# Designing a minibinder for a Vibrio DUF3024 protein

The target is a DUF3024 domain-containing protein from Vibrio.

Target sequence: MGLVSLLQKQIESRARAICEQRNRSLPAELGKATYEVTDNGVLFIKQHFLLDSTHCDYMLPVAKVQWDDERSAWLLSMPDESKEERWLPYPYLAQSHDLTAIMREVDKDPKSVFWDD

Starting binder: SEEEIERILETIKDEFAELSKGETNENLKYVIFLVLVNDKFPIREVDGFDESEKREMFRRVKKLVS

Folding the sequences together gives this model.
């Protein structure tokens, strides 16, 4: 298996595990975690249910993980709450060669920046 | 934990040699090392190694394949 295939397998596997663990641990009324695989990484999304837990009323992206060829590193971004559709580098771990470090930061959310719960 | 390290390095060395063949970018080689460790070993085993330990393991696998 080539490097690109291994990276894609790992990023989706890690994103899925994070979202599944959060959804097991938290009631749907607080929102549900999901993700989208992108061309160069993954986008973490929180689904919000205003009327009941079976209808998603809106979805907000909460974290973006992107591979940067030039740096040979993963970049971690958070939403710019002041500007729709704009992303800011996550200041506490903006990049790492280690996908595990990036995903642990998203999962644990020690600064309460991504999941807001 | 030296026995665990040796097992990890022995498990991945051939694939590391193949994937890093001809590669001169040390950062990319480190990513290749990390990806292979993550592919072959469960997260709970890998989480026990900090950055310094992972860097030393990387140095050692490079030596094994040189």
């Amino acid at each position: 298996m080539g490097l690109v295939s291994l990276l894609q397998k790992q990023i989706e596997s890690r994103a899925r595990a994070i979202c599944e663990q959060r959804n097991r641990s938290l009631p749907a009324e607080l929102g549900k975690a999901t993700y989208e695989v992108t061309d160069n990484g993954v986008l973490f999304i929180k689904q919000h249910f205003l009327l009941d837990s079976t209808h998603c009323d809106y979805m907000l992206p909460v974290a973006k993980v992107q591979w940067d060829d030039e740096r040979s590193a993963w970049l971690l971004s958070m939403p710019d709450e002041s500007k729709e559709e704009r992303w800011l580098p996550y200041p506490y771990l903006a990049q790492s060669h280690d996908l595990t470090a990036i995903m642990r930061e998203v999962d644990k959310d020690p600064k309460s920046v991504f999941w807001d719960d | 934990s030296e026995e665990e390290i040796e097992r990890i390095l022995e498990t991945i060395k051939d694939e590391f040699a193949e994937l890093s063949k001809g590669e001169t970018n040390e950062n990319l080689k480190y990513v290749i090392f990390l990806v292979l460790v993550n592919d072959k070993f469960p997260i709970r085993e890998v989480d026990g190694f900090d950055e310094s330990e992972k860097r030393e393991m990387f140095r050692r696998v490079k030596k094994l394949v040189s």

Every structure and effect on binding described here is a computer prediction, not a measurement.

## Binder helix 2 and the contacts around it

The first variant pairs V31Y with L34A and is expected to hurt binding severely. In the starting design, these helix 2 residues both lie against target H97, with V31 also touching target W67 and L34 touching target D98. The variant has no reliable docked position. Tyrosine may crowd one site while alanine underfills the other, but their effects cannot be separated.

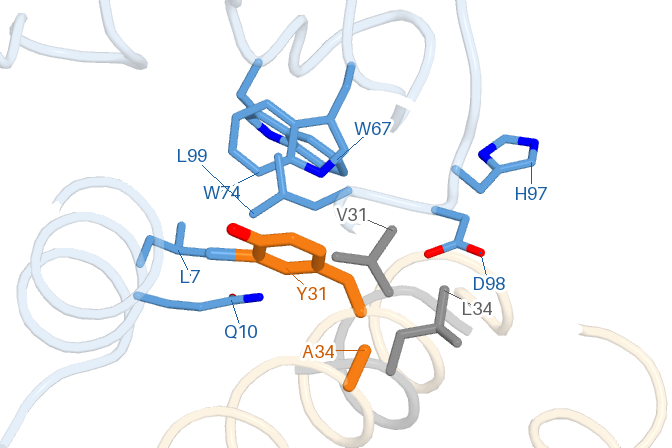
V31Y and L34A near target W67, H97 and D98, with old side chains in gray, new ones in orange and target residues in blue. Here and below, any dashes link polar atoms that lie close in one sampled model; the description keeps to bonds found in a majority of the models.

Combining I32V, L36Y and I43D is also expected to hurt greatly. The shorter V32 keeps its contact with target L3 and adds L7, but Y36 loses leucine's faint touch on target L6. On helix 3, D43 gives up isoleucine's packing against target R14, and its negative charge yields no lasting salt bridge in exchange. Binder V35 also loses its contact with target L3 and its backbone hydrogen bond to target Q10, although binder D39 now bonds to Q10.

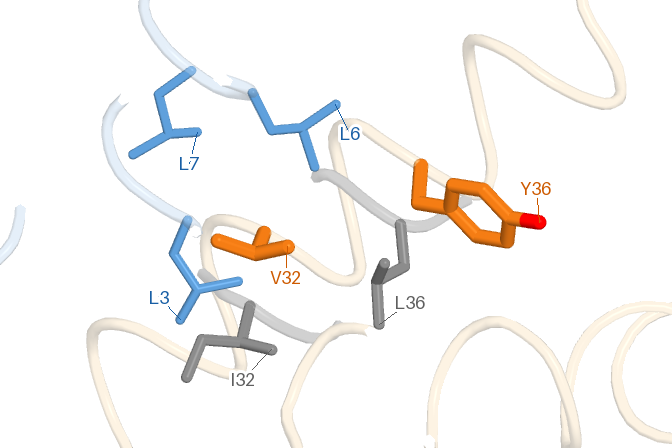
I32V and L36Y beside target L3, L6 and L7.

K54M with R55Y, on helix 4, is expected to do heavy damage. Binder K54 forms a salt bridge with target D98, and R55 grazes target H97; neither replacement holds a target contact. Removing two positive charges near an acidic target residue is a plausible cause.

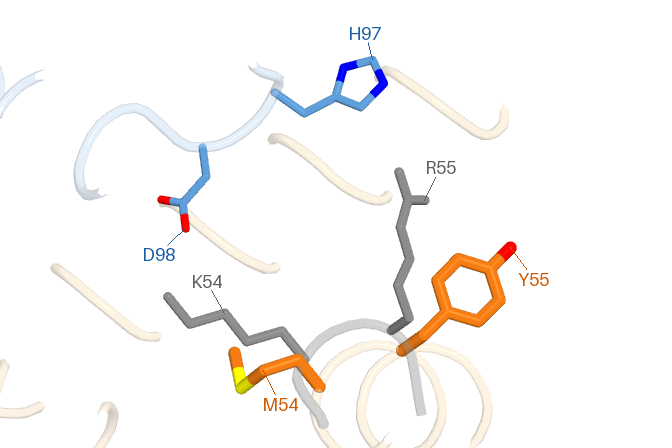
K54M and R55Y with target H97 and D98.

The pair L36K and D39E is expected to hurt, though less drastically. K36 only brushes target L6, as leucine did. E39 preserves the salt bridge to target K9 but loses aspartate's packing on L6. Further along the helix, binder V35 leaves target L3 and L7, and binder L34 leaves target H97. Keeping a salt bridge may count for little when the neighboring packing loosens.

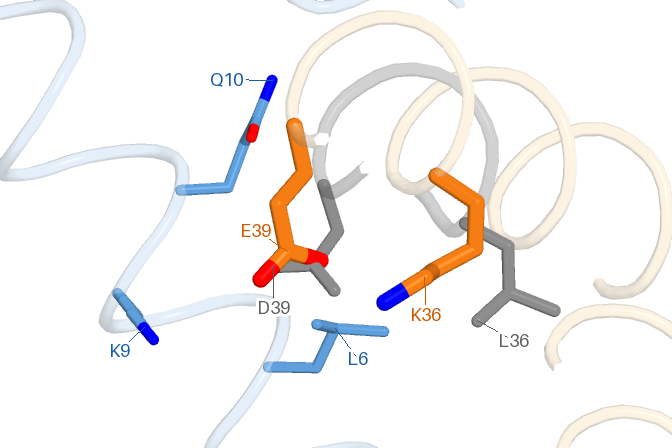
L36K and D39E near target L6, K9 and Q10.

For L19E with D39F, the expected harm is large. Binder L19, on helix 1, normally rests against target G2, while D39 touches target L6 and pairs with K9. Glutamate puts a charge at a packing position, and phenylalanine cannot form the salt bridge. Either could explain why the variant cannot be docked with confidence.

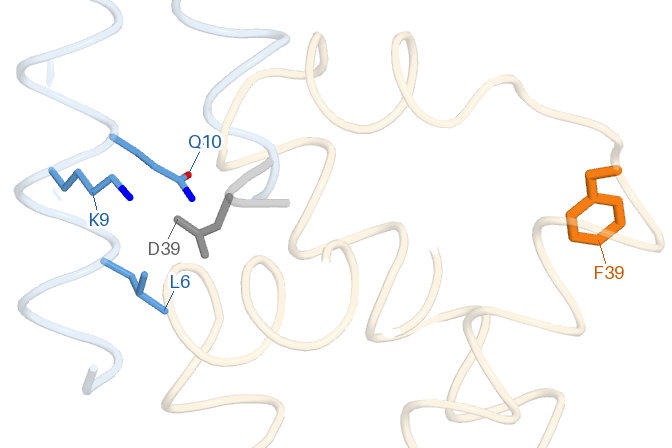
D39F, overlaid on the earlier pose, with target L6, K9 and Q10.

L28A together with L34M is expected to hurt badly. Binder L28 makes only glancing contact with target L3, W67 and S72, whereas L34 packs against target H97 and D98. Alanine removes nonpolar bulk, and methionine trades a branched side chain for a more flexible one. With no dependable pose, it is unclear which matters more.

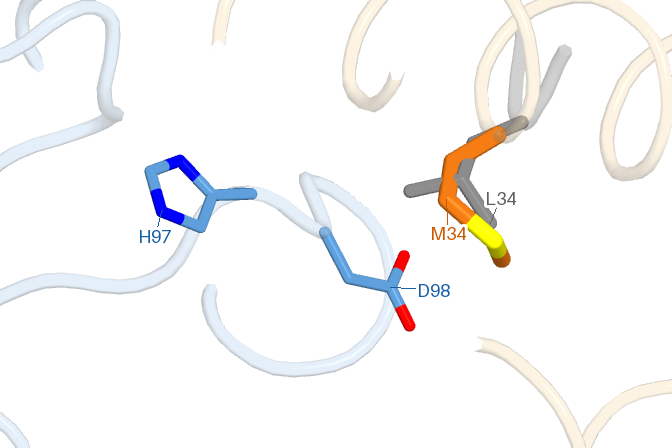
L34M beside target H97 and D98.

A steep loss is expected from L19I with V31R. Isoleucine changes the branching of the side chain next to target G2. Arginine is the more drastic substitution, bringing a long, charged group to where valine fits against target W67 and H97. That mismatch is a reasonable suspect, though the variant's placement is too uncertain to show it.

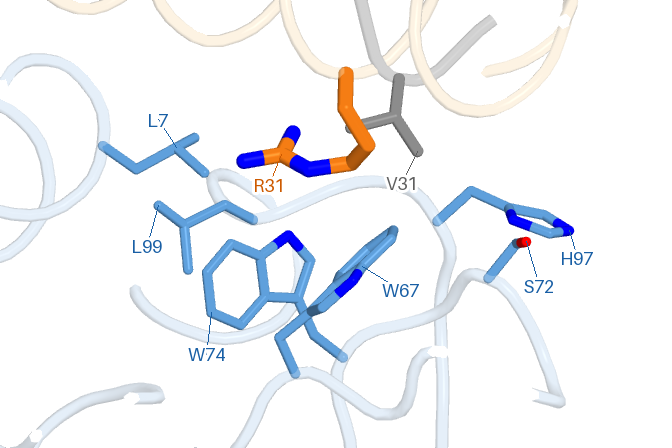
V31R among target L7, W67, S72 and H97.

The triple substitution V35A, L36Q and D47E is expected to hurt substantially. In the starting design, V35 packs against target L3, L6 and L7, L36 skims L6, and D47 forms a salt bridge with target R104. The variant reduces the nonpolar surface of helix 2 and lengthens the acid on helix 3. No credible complex emerges, and no single substitution can be blamed.

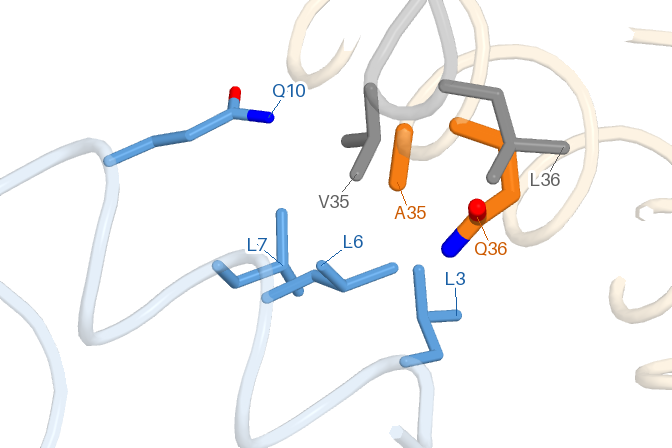
V35A and L36Q, overlaid on the earlier pose, with target L3, L6, L7 and Q10.

Introducing N27R and Y30S is expected to be very harmful. Both original side chains lie against target H97. Serine cannot supply tyrosine's broad ring surface, and arginine adds bulk and positive charge, so the fit around the histidine may suffer twice. Again the binding position is unresolved.

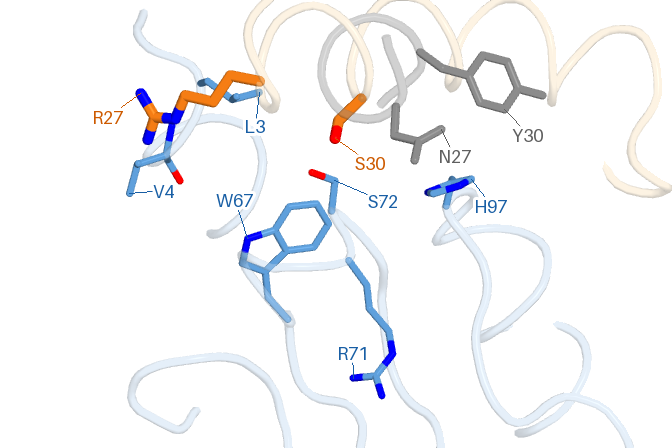
N27R and Y30S, overlaid on the earlier pose, near target R71, S72 and H97.

L19I, D39R and K54L together are expected to hurt sharply, and give no trustworthy pose. Besides reshaping the contact with target G2, they remove the binder's side of two salt bridges. R39 would bring a like charge toward target K9, and L54 offers nothing to balance target D98. The starting design remains the running best.

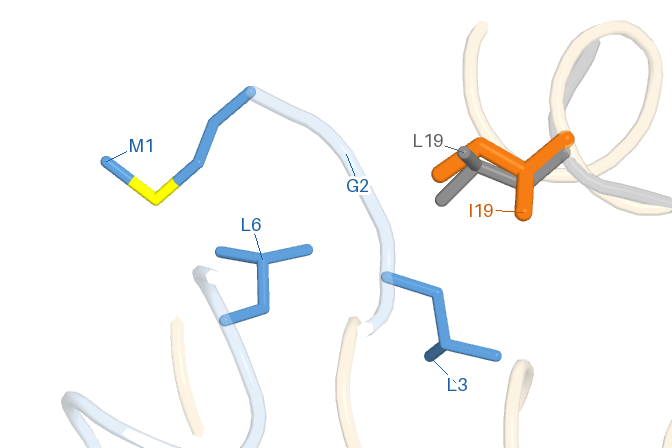
L19I, overlaid on the earlier pose, beside target M1, G2, L3 and L6.

## Helix 3 and target R14, T100 and R104

I43L with D47E is expected to help, and this variant becomes the running best. Surprisingly, both positions make lighter contact. I43 packed against target R14, whereas L43 only grazes R14 and T100. The salt bridge from D47 to target R104 gives way to a faint touch of E47 on T100 and R104.

Meanwhile, binder N38 gains a hydrogen bond to target Q10. Leucine and glutamate generally suit helices better than isoleucine and aspartate, so the benefit may be indirect, through better seating of the binder.

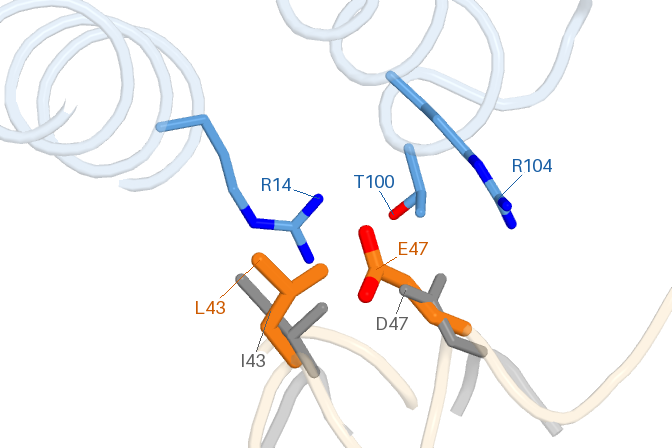
I43L and D47E with target R14, T100 and R104.

Applied to this new running best, I32V with the reversal E47D is expected to hurt. V32 still touches target L3, and D47 recovers the salt bridge to target R104. However, binder L34 loses target H97, and binder V35 loses both target L3 and its backbone bond to Q10. Binder L19 and L28 gain contacts, but neither these nor the restored salt bridge appear to compensate.

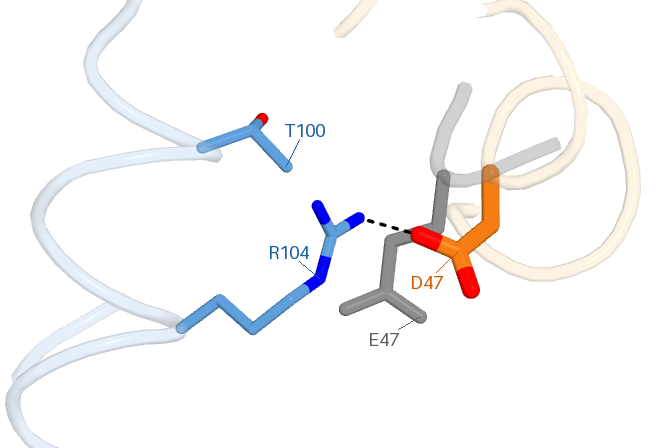
E47D near target T100 and R104.

## Around target H97, D98 and the N-terminal leucines

N27D with R55Q is likewise expected to hurt. D27 lies against target H97 just as asparagine did, while Q55 loses arginine's slight contact with that residue. The hydrogen bond from binder N38 to target Q10 also disappears. Both substitutions make the binder more negative, which may be unfavorable near target D98.

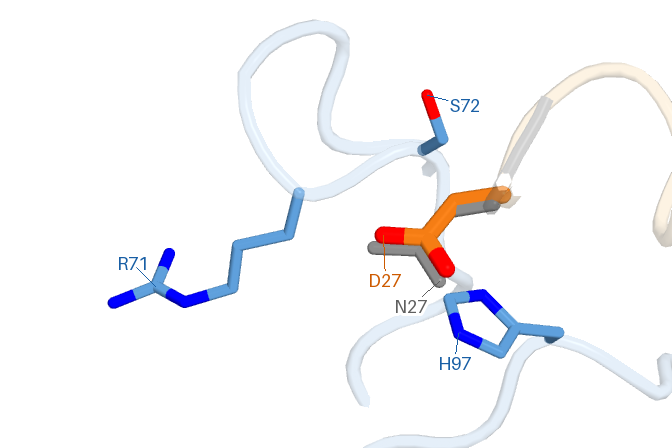
N27D beside target R71, S72 and H97.

With I32M and K54Y, the expected damage is severe. M32 maintains contact with target L3, but Y54 forfeits the salt bridge to target D98 and finds no steady partner. The binder shifts, so that its L19 and L28 gain contacts while its V35 loses target L3, L6 and Q10. The lysine may help hold the binder in register.

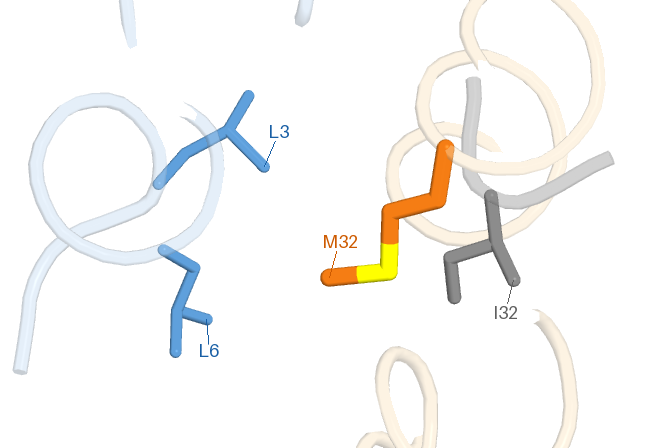
I32M with target L3 and L6.

The combination of L28I, L43Q and K54D is expected to hurt a great deal. I28 still brushes target W67 and S72 but no longer L3, and Q43 loses leucine's light contacts with target R14 and T100. D54 turns attraction to target D98 into likely repulsion. Binder E51 no longer sits close to that same acid, yet the relief seems insufficient.

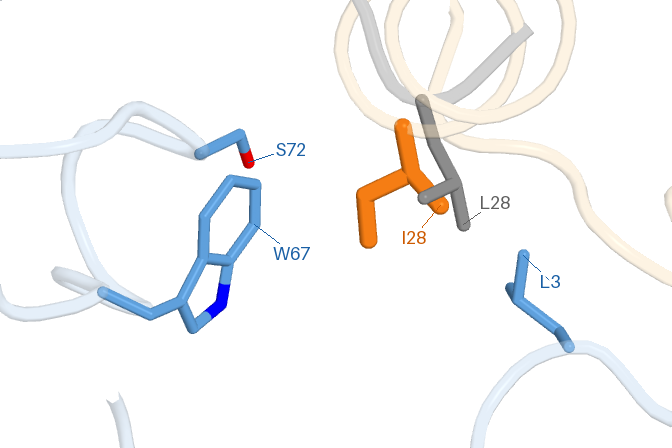
L28I near target L3, W67 and S72.

V31Q plus E47A is expected to hurt heavily, and the variant has no convincing pose. In the running best, V31 nestles against target W67, S72 and H97, while E47 only skims target T100 and R104. Glutamine is longer and more polar than valine and may fit this site poorly, although losing the acid near R104 could contribute.

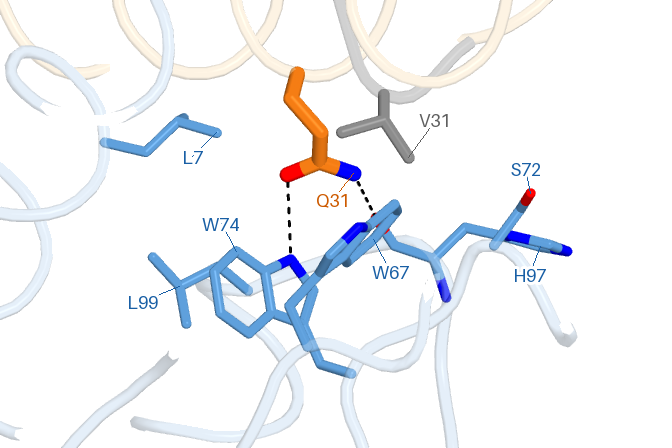
V31Q among target L7, W67, S72 and H97.

## Facing target L6, K9 and Q10

V35A, D39E and E45I together are expected to help, and replace the running best. A35 gives up valine's contacts with target L3 and L7 but keeps L6 and the backbone hydrogen bond to Q10. In the preceding best design, D39 only packed against target L6; E39 does so and also reaches K9 for a salt bridge. Position 45, on helix 3, has no steady target contact before or after.

Binder L28 now packs against target L3, and binder V31 against L7, so the smaller alanine may let its neighbors settle closer. V35A and D39E both appeared earlier in unfavorable combinations, which shows why a group's outcome cannot be assigned to each member.

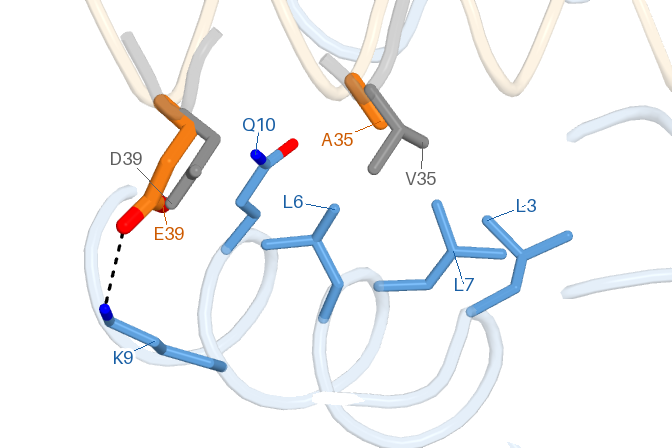
V35A and D39E with target L3, L6, L7, K9 and Q10.

## What the target asks of a binder

This last variant is the best overall, carrying V35A, D39E, I43L, E45I and D47E. Its interface is modelled with confidence, and it is predicted to bind far better than the starting design.

Final binder: SEEEIERILETIKDEFAELSKGETNENLKYVIFLALVNEKFPLRIVEGFDESEKREMFRRVKKLVS

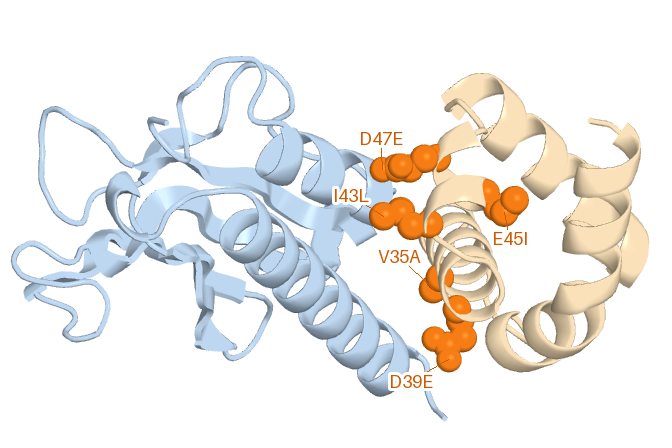
The final complex, with the target in pale blue, the binder in pale orange and side chains that differ from the start as orange spheres.

The predictions favor an interface carried by binder helix 2. Nonpolar L28, V31, I32 and a small A35 cover target L3, L6 and L7, while N27, Y30, V31 and L34 gather around target H97. Compact V31 also meets target W67; every variant with a larger, more polar residue there fares much worse.

Polar contacts complete the fit. The backbone of binder A35 bonds to target Q10, binder N38 to target R14 and T100, and an acid at binder position 39 pairs with target K9. Lysine is favored at binder position 54, opposite target D98. On helix 3, the predictions prefer L43 with E47, even without a salt bridge to target R104.

Since substitutions were always tested in groups, the cautions are inferences. The predictions argue against crowding position 31, trimming Y30 or L34, putting polar residues at 43, and removing or reversing the charges at 39 and 54.